A minibinder for the CRP-like cAMP-binding protein of Novispirillum itersonii

The target is a CRP-like cAMP-binding protein from Novispirillum itersonii: MRPYSDTPSTFERIGPRQYRVREGICLFREGQPGTGAFLIESGRVELTRKIRGSQTLLAVAGPGELIGEMALIDGEPRSATAITTVETILRAIPARDFCSQLQQLDPMTRMILRKMTRLVRRANDTLIFNPSTGQNDVNQ

The starting design is a 66-residue minibinder: SEEFFNNLSDEEYKAVKDIYQEILGYIFAGNTSEKALFYMSVLKEGYEKGLSKEEVLKKFLEYKNQ

Folding the sequences together gives this model.
């Protein structure tokens, strides 16, 4: 079983919840509801958002990073479009499983995660806070 | 509260991002992480006792520098 996607036939299942995905595949789009998250095991994903009519790079995610989690944590739409830029190996975490894990957390931990998610989204919304220190490399 | 995260320096943003990713990996990706346990305990204490942003971030930065 895999998360919902615009391009489901391009995911090659190579293990339990583990998929090989070609370069150039959209994993999720800005504005869509969150259907799952992905753990990147190898490869590279670019996270972009449309700002003033242009697609703007928000972050690059690589091995060990989780993407797509913010929409599941706070219930807001996807804040970015995620596209693979090389062959990428992903572990999919369907929204049901992610939300079950979230609900098993104590209420304080859940609240803290929601507050941190809001901070990270706000940092992504301001291009001026991504200058000389290099990055606002926050997975969405 | 919302002022907790206002006016973060670049170093503080890097710390928050690192903390966020460590906690996510622990909770959702099955990583074992003493860092994540420490970070969560500090955040819970800060919320429960009303610690300031500076007090919480100071604890994170002191841990990072060990």
């Amino acid at each position: 079983m895999r998360p919902y996607s615009d391009t489901p036939s391009t995911f090659e299942r190579i293990g339990p919840r583990q998929y090989r995905v070609r370069e150039g595949i959209c994993l999720f789009r800005e504005g869509q509801p969150g259907t799952g998250a992905f753990l990147i095991e190898s490869g590279r994903v670019e996270l972009t958002r449309k700002i003033r009519g242009s697609q703007t790079l928000l972050a690059v995610a690589g091995p060990g990073e989780l993407i797509g989690e913010m929409a599941l944590i706070d219930g807001e739409p996807r804040s970015a479009t995620a596209i693979t830029t090389v062959e990428t190996i992903l572990r999919a975490i369907p929204a049901r499983d992610f939300c079950s894990q979230l609900q098993q957390l104590d209420p304080m931990t859940r609240m803290i995660l929601r507050k941190m998610t809001r901070l990270v989204r706000r940092a992504n919304d301001t291009l001026i806070f991504n200058p000389s220190t290099g990055q606002n490399d926050v997975n969405q | 509260s919302e002022e907790f995260f206002n006016n973060l320096s670049d170093e503080e943003y890097k710390a928050v991002k690192d903390i966020y990713q460590e906690i996510l990996g622990y909770i959702f990706a099955g990583n074992t992480s003493e860092k994540a346990l420490f970070y969560m305990s500090v955040l819970k204490e800060g919320y429960e006792k009303g610690l300031s942003k500076e007090e919480v971030l100071k604890k994170f930065l002191e841990y990072k520098n060990q």

All structures and outcomes described here are computed predictions, untested by experiment.

Engineered together into the starting design, Y13→F, I27→S and L43→M are predicted to preserve binding. On binder helix 2, F13 keeps the tyrosine's contact with target A123 and adds L119, while the smaller S27 still meets target L105. On helix 3, the flexible M43 reaches beyond target I112 to M108 and T109. The binder shifts, and its K44 loses a salt bridge to target D106. Gains and losses may cancel. The starting design remains the parent sequence, the best design so far and the basis of the next variant.

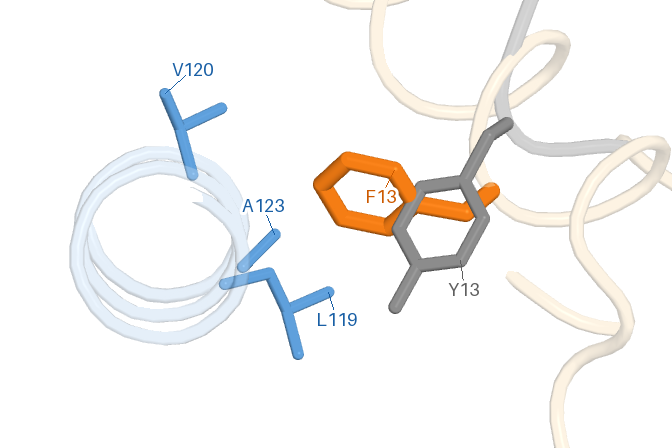
Y13→F near target L119, V120 and A123, with the old side chain gray, the new one orange and target residues blue. Here and below, any dashes link polar atoms that lie close in one sampled model; the text follows the consensus of the predictions, so the two can differ.

The predicted effect of V16→W, M40→T and K44→Y on binding is a large reduction. In the parent sequence, V16 on helix 2 rests against target L119. On helix 3, M40 grazes target T109, while K44 pairs with target D106 and hydrogen bonds to T109. The variant cannot be placed reliably on the target. The new aromatic rings may crowd the interface, but no substitution can be singled out.

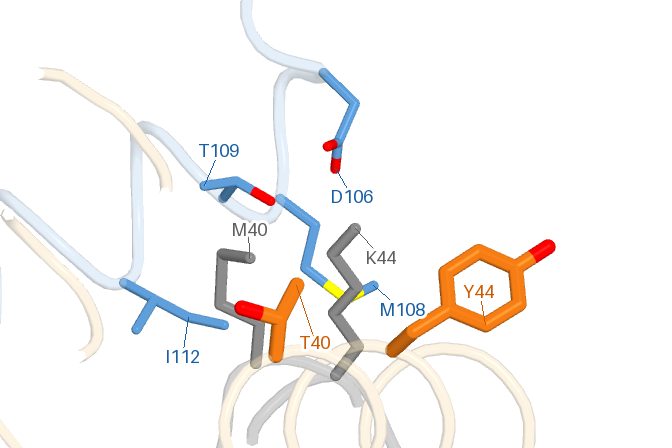
K44→Y and M40→T laid onto the parent's pose, with target D106, M108, T109 and I112.

Introducing L51→W into the binder keeps its predicted affinity about the same. The position lies in a loop, where neither leucine nor tryptophan makes lasting contact with the target, which probably explains why the added bulk is tolerated. The substitution is not retained.

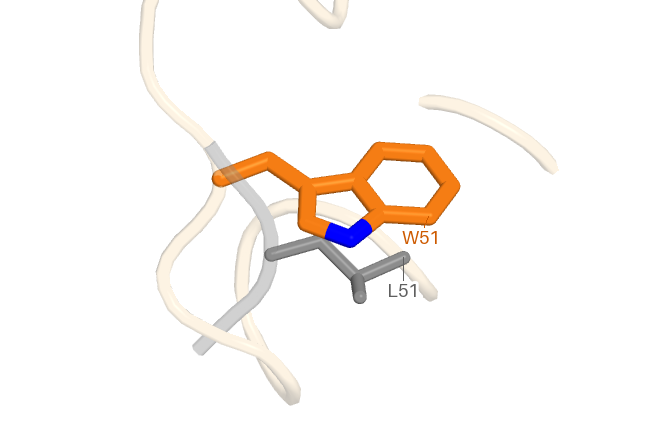
L51→W, with no target residue close enough to be drawn.

It seems from the model that the L43→Y variant binds less strongly than the parent sequence. Leucine on helix 3 lies against target I112, and tyrosine touches M116 as well. The salt bridge from binder K44 to target D106 disappears, as it did without net cost in the first variant. A rigid ring with a polar tip may suit this nonpolar surface less well than leucine or methionine.

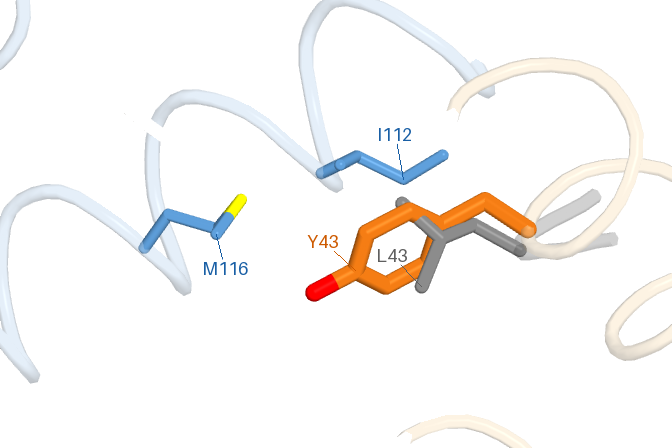
L43→Y beside target I112 and M116.

Predicted affinity for the Y47→H variant goes down. Tyrosine on helix 3 covers target M108 and M111, whereas the smaller, more polar histidine reaches only M108. The binder moves, its K44 loses its bonds to target D106 and T109, and its E48 leaves target M108. Methionines pack well against broad aromatic faces, and shrinking that face plausibly unsettles the helix.

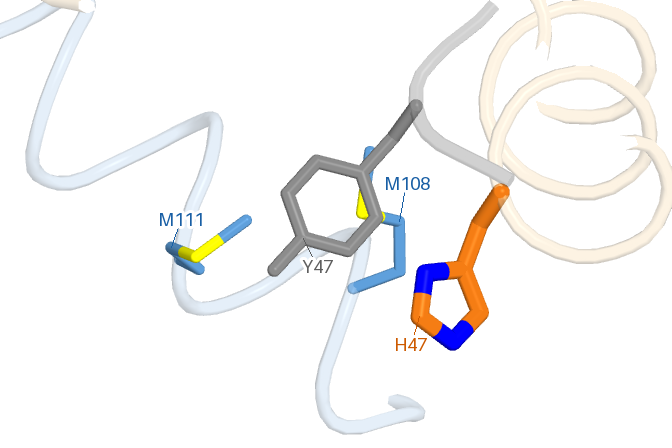
Y47→H beside target M108 and M111.

For K17→T, the prediction is likely worse binding. Lysine at this helix 2 position has no stable partner, and threonine only brushes target V120. Binder Y20 and Q21 actually gain contacts, with target M70 and E65 respectively, so the contacts do not explain the decline. Threonine's lower preference for helices may contribute.

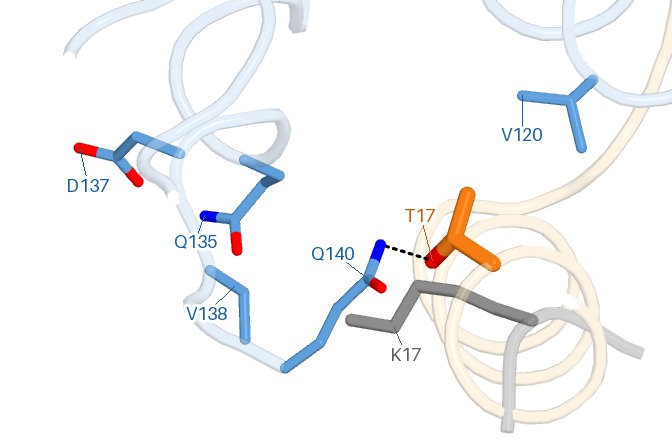
K17→T with target V120, Q135, D137, V138 and Q140.

Engineered into the parent sequence, F5→Y tightens predicted binding. Phenylalanine on helix 1 contacts target L119; tyrosine keeps that contact, adds target K115 and forms a backbone hydrogen bond with R122. As the binder resettles, its E2 pairs with target K115, its Y13 hydrogen bonds to target R122, and its V16 reaches target M116. These gains apparently outweigh the loss of binder K44's salt bridge and of binder F28's contacts with target L102 and L113. This variant becomes the parent sequence.

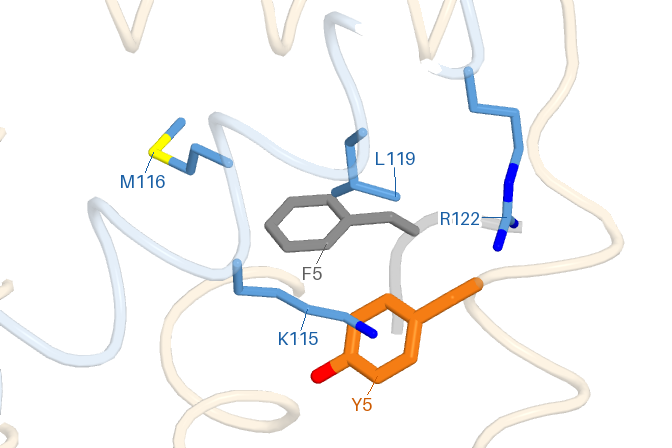
F5→Y with target K115, M116, L119 and R122.

The computed effect of S52→K on binding, judged against the new parent sequence, is a reduction. The loop serine lightly touches target M108, while lysine finds no regular partner. Farther away, binder E2 loses target K115, and binder Y13 loses target L119 and R122. Serine often caps the start of a helix, so its value here may be structural.

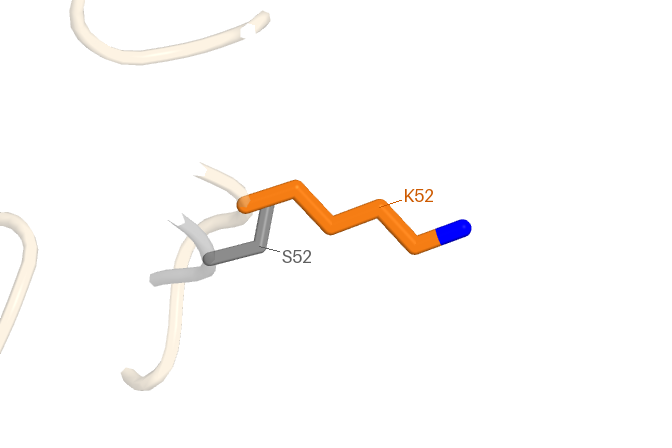
S52→K with the old binder laid onto the new pose and no target residue near enough to draw.

Introducing K17→Q into the binder lowers its predicted affinity. In the current parent sequence, lysine lies against target V120, and glutamine does the same, leaving the result unexplained by contacts. Glutamine is comfortable in helices, so helix preference cannot account for both substitutions at this position. Their shared loss of positive charge is a possible cause.

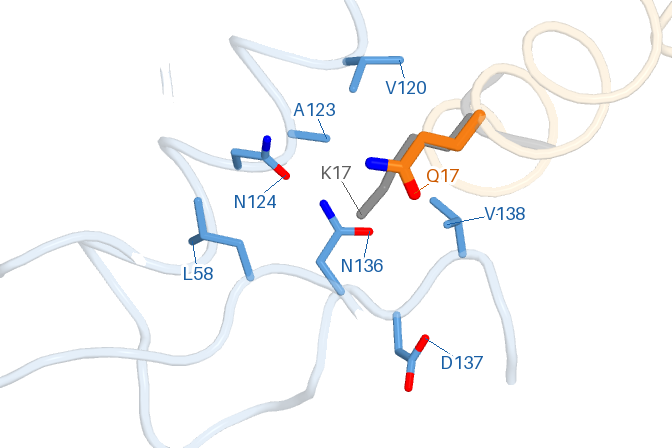
K17→Q with nearby target residues including L58, V120, A123 and N124.

The V56→F variant appears in the model to bind less strongly than the parent sequence. Valine on helix 4 fits against target M108 and I112, but phenylalanine holds neither. The binder shifts, restoring the earlier contacts of its F28 and K44 while helix 1 loses interactions with target K115 and R122. The ring is probably too large for the space valine fills.

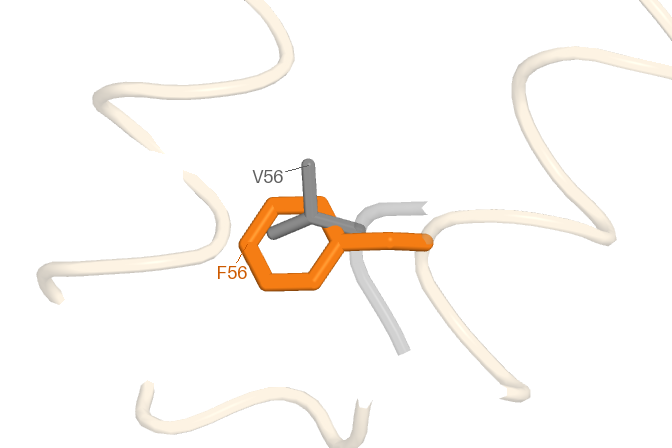
V56→F with the old binder laid onto the new pose and no target residue within drawing range.

Predicted affinity for the F28→L variant falls sharply. Phenylalanine on helix 2 sits among target L66, F98 and Q101, and leucine loses Q101. The pose changes, costing the binder's N-terminal region interactions with target K115, L119 and R122. Hydrophobic character alone seems insufficient here; the ring's breadth and its aromatic pairing with target F98 may set the binder's orientation.

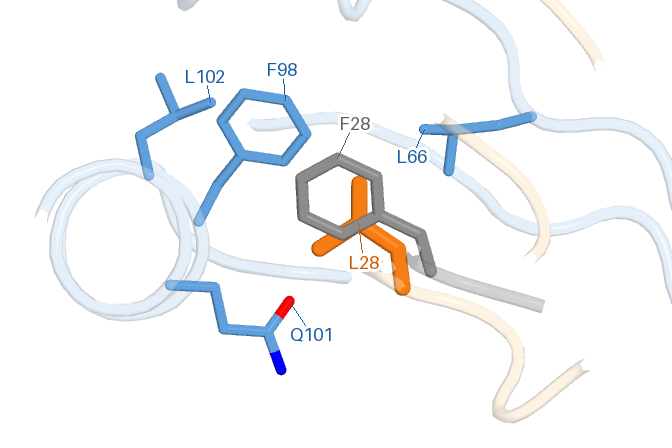
F28→L with target L66, F98, Q101 and L102.

For K53→L, the prediction is much better binding. Lysine on helix 4 lies against target K115, bringing like charges together. Leucine instead settles on target M111 and I112, although binder L57 loses its hold on target I112 and M116. The gain plausibly comes from removing a repulsion while covering nonpolar surface. The substitution joins Y5 in the parent sequence.

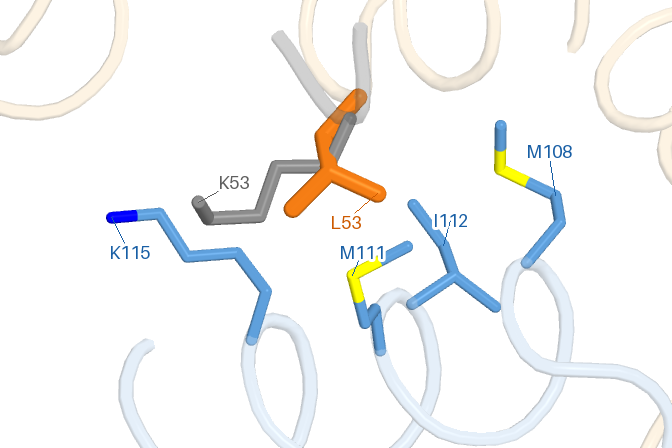
K53→L with target M108, M111, I112 and K115.

Engineered into this parent sequence, E2→K, Y5→D and A29→L loosen predicted binding. On helix 1, K2 gives up the glutamate's faint contact with target K115, and D5 keeps the backbone hydrogen bond with target R122 but no longer covers K115 or L119. On helix 2, L29 meets target L39 as alanine did. The binder shifts, and its L8 and Y13 also leave target L119. Loss of the ring is a reasonable suspect, though it is not tested alone.

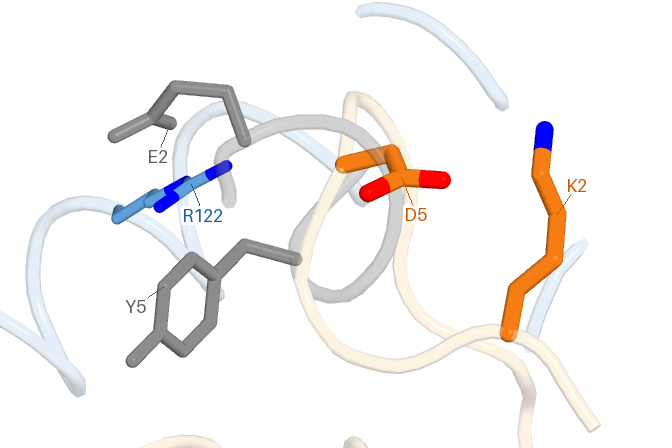
Y5→D and E2→K near target R122, with the old binder laid onto the new pose.

The modelled effect of L57→Y on binding is a large reduction. Leucine on helix 4 only skims target M116 and L119, and tyrosine has no persistent contact. So small a difference does not explain the size of the loss. The larger side chain may disturb packing among the binder's own helices.

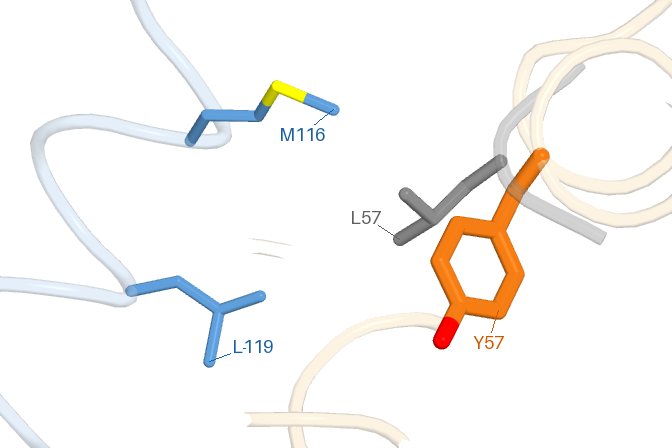
L57→Y near target M116 and L119.

Introducing D10→M into the binder lowers its computed affinity. Neither residue engages the target steadily from this site early in helix 2. Binder K17 gains target N139 and binder L57 regains target I112 and M116, so the contacts offer no reason for the decline. Aspartate often stabilizes the first turn of a helix and may do so here.

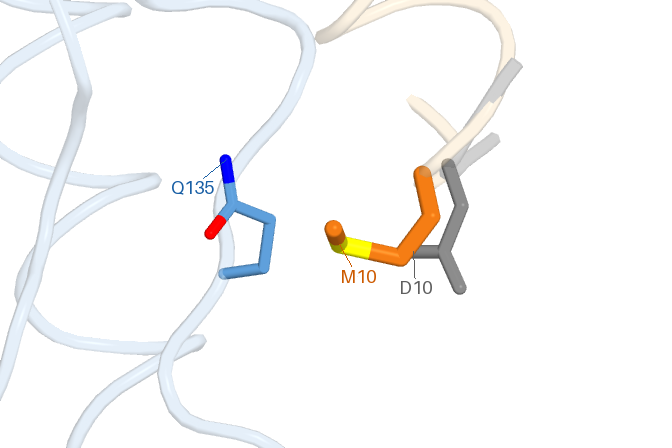
D10→M near target Q135.

The variant combining Y13→D, V16→I and L51→W seems from the model to bind more strongly than the parent sequence. D13 keeps target A123 but gives up L119 and R122. I16 presents a slightly larger nonpolar surface to valine's partners, target M116 and L119, and W51, like leucine, only grazes target M108. Binder Y20 gains target M70, and binder L57 recovers target I112 and M116. L51→W alone was neutral in an earlier background, which hints at the helix 2 substitutions without separating them. All three enter the parent sequence.

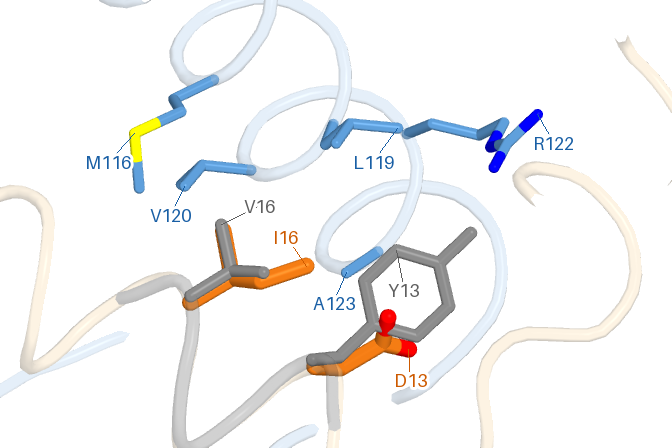
V16→I and Y13→D with target M116, L119, V120, R122 and A123.

Predicted affinity for the I16→F variant drops steeply. Phenylalanine still meets target M116 and L119, but binder Y20 loses target L113 and binder L53 loses a contact with target K115, while binder F28 gains target L102. An aromatic ring may wedge apart surfaces that valine or isoleucine lets close, an interpretation consistent with the earlier variant containing W16.

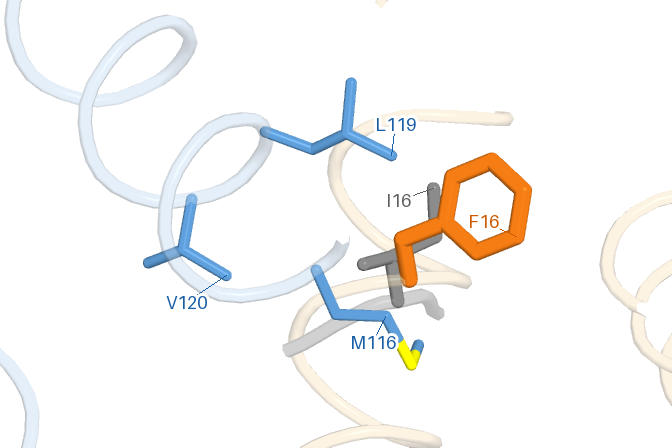
I16→F with target M116, L119 and V120.

For F28→M, Y47→R and F60→L together, the prediction is likely worse binding. M28 keeps the ring's partners and adds target L102. R47 forms a salt bridge with target D106 and retains M108, but loses the tyrosine's contact with P107. On helix 4, F60 rests on target M116, whereas L60 scarcely reaches it or I112. Binder Y20 and Q21 also lose hydrogen bonds to target T117 and the L66 backbone, respectively. Each substitution removes a ring, and their costs cannot be separated.

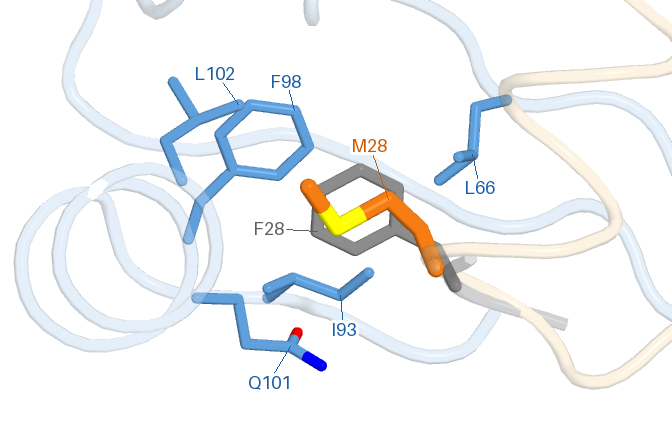
F28→M with target L66, I93, F98, Q101 and L102.

Engineered into the parent sequence, L24→P greatly loosens predicted binding. Leucine on helix 2 spans target L66 and E69, while proline keeps only E69. The binder repositions and makes some new contacts, but its Y5 loses target K115 and the hydrogen bond with R122, and its L8 leaves target L119. Lacking a backbone amide hydrogen, proline probably distorts this central helix.

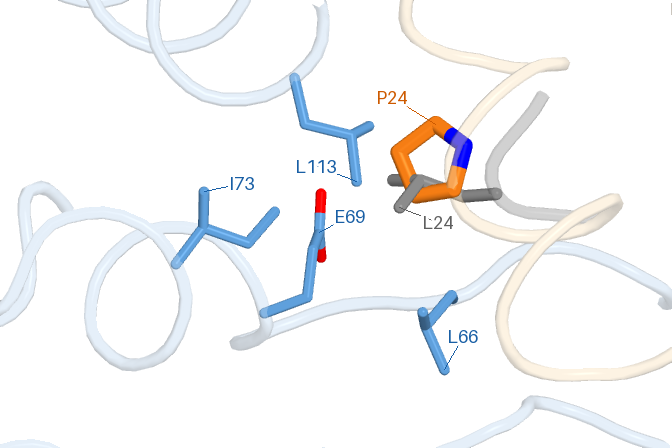
L24→P with target L66, E69, I73 and L113.

The best design overall carries F5→Y, Y13→D, V16→I, L51→W and K53→L. It is predicted to bind far better than the starting design, with a confidently modelled interface.

Its sequence is: SEEFYNNLSDEEDKAIKDIYQEILGYIFAGNTSEKALFYMSVLKEGYEKGWSLEEVLKKFLEYKNQ

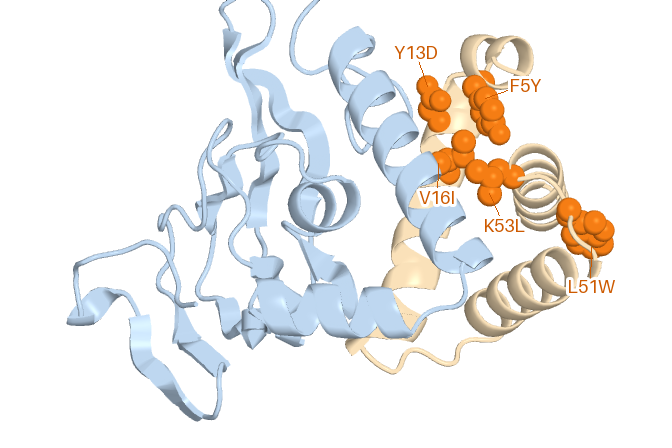
The final complex, with the target pale blue, the binder pale orange and side chains that differ from the start as orange spheres.

The predictions favor a binder that covers the target's largely nonpolar helical face from M108 to L119 with closely fitted side chains. Binder positions 16, 43, 53, 56 and 57 suit aliphatic residues of moderate size, and leucine in place of lysine at 53, near target K115, gives the clearest single gain. Aromatic rings are favored around this core: binder Y5 against target K115 and L119, binder Y47 over target M108, and binder F28 among target L66, F98 and Q101. Helix 2 also supplies L24, against target L66 and E69, and Y20, which hydrogen bonds to target E69 and T117 but was never substituted.

The predictions disfavor aromatic bulk at binder positions 16, 43, 56 and 57, smaller or nonaromatic replacements for the surrounding rings, and proline within helix 2. They also favor keeping binder D10, K17 and S52, although these touch the target little. The salt bridge to target D106 appears dispensable, and added contacts alone are a poor guide to predicted affinity.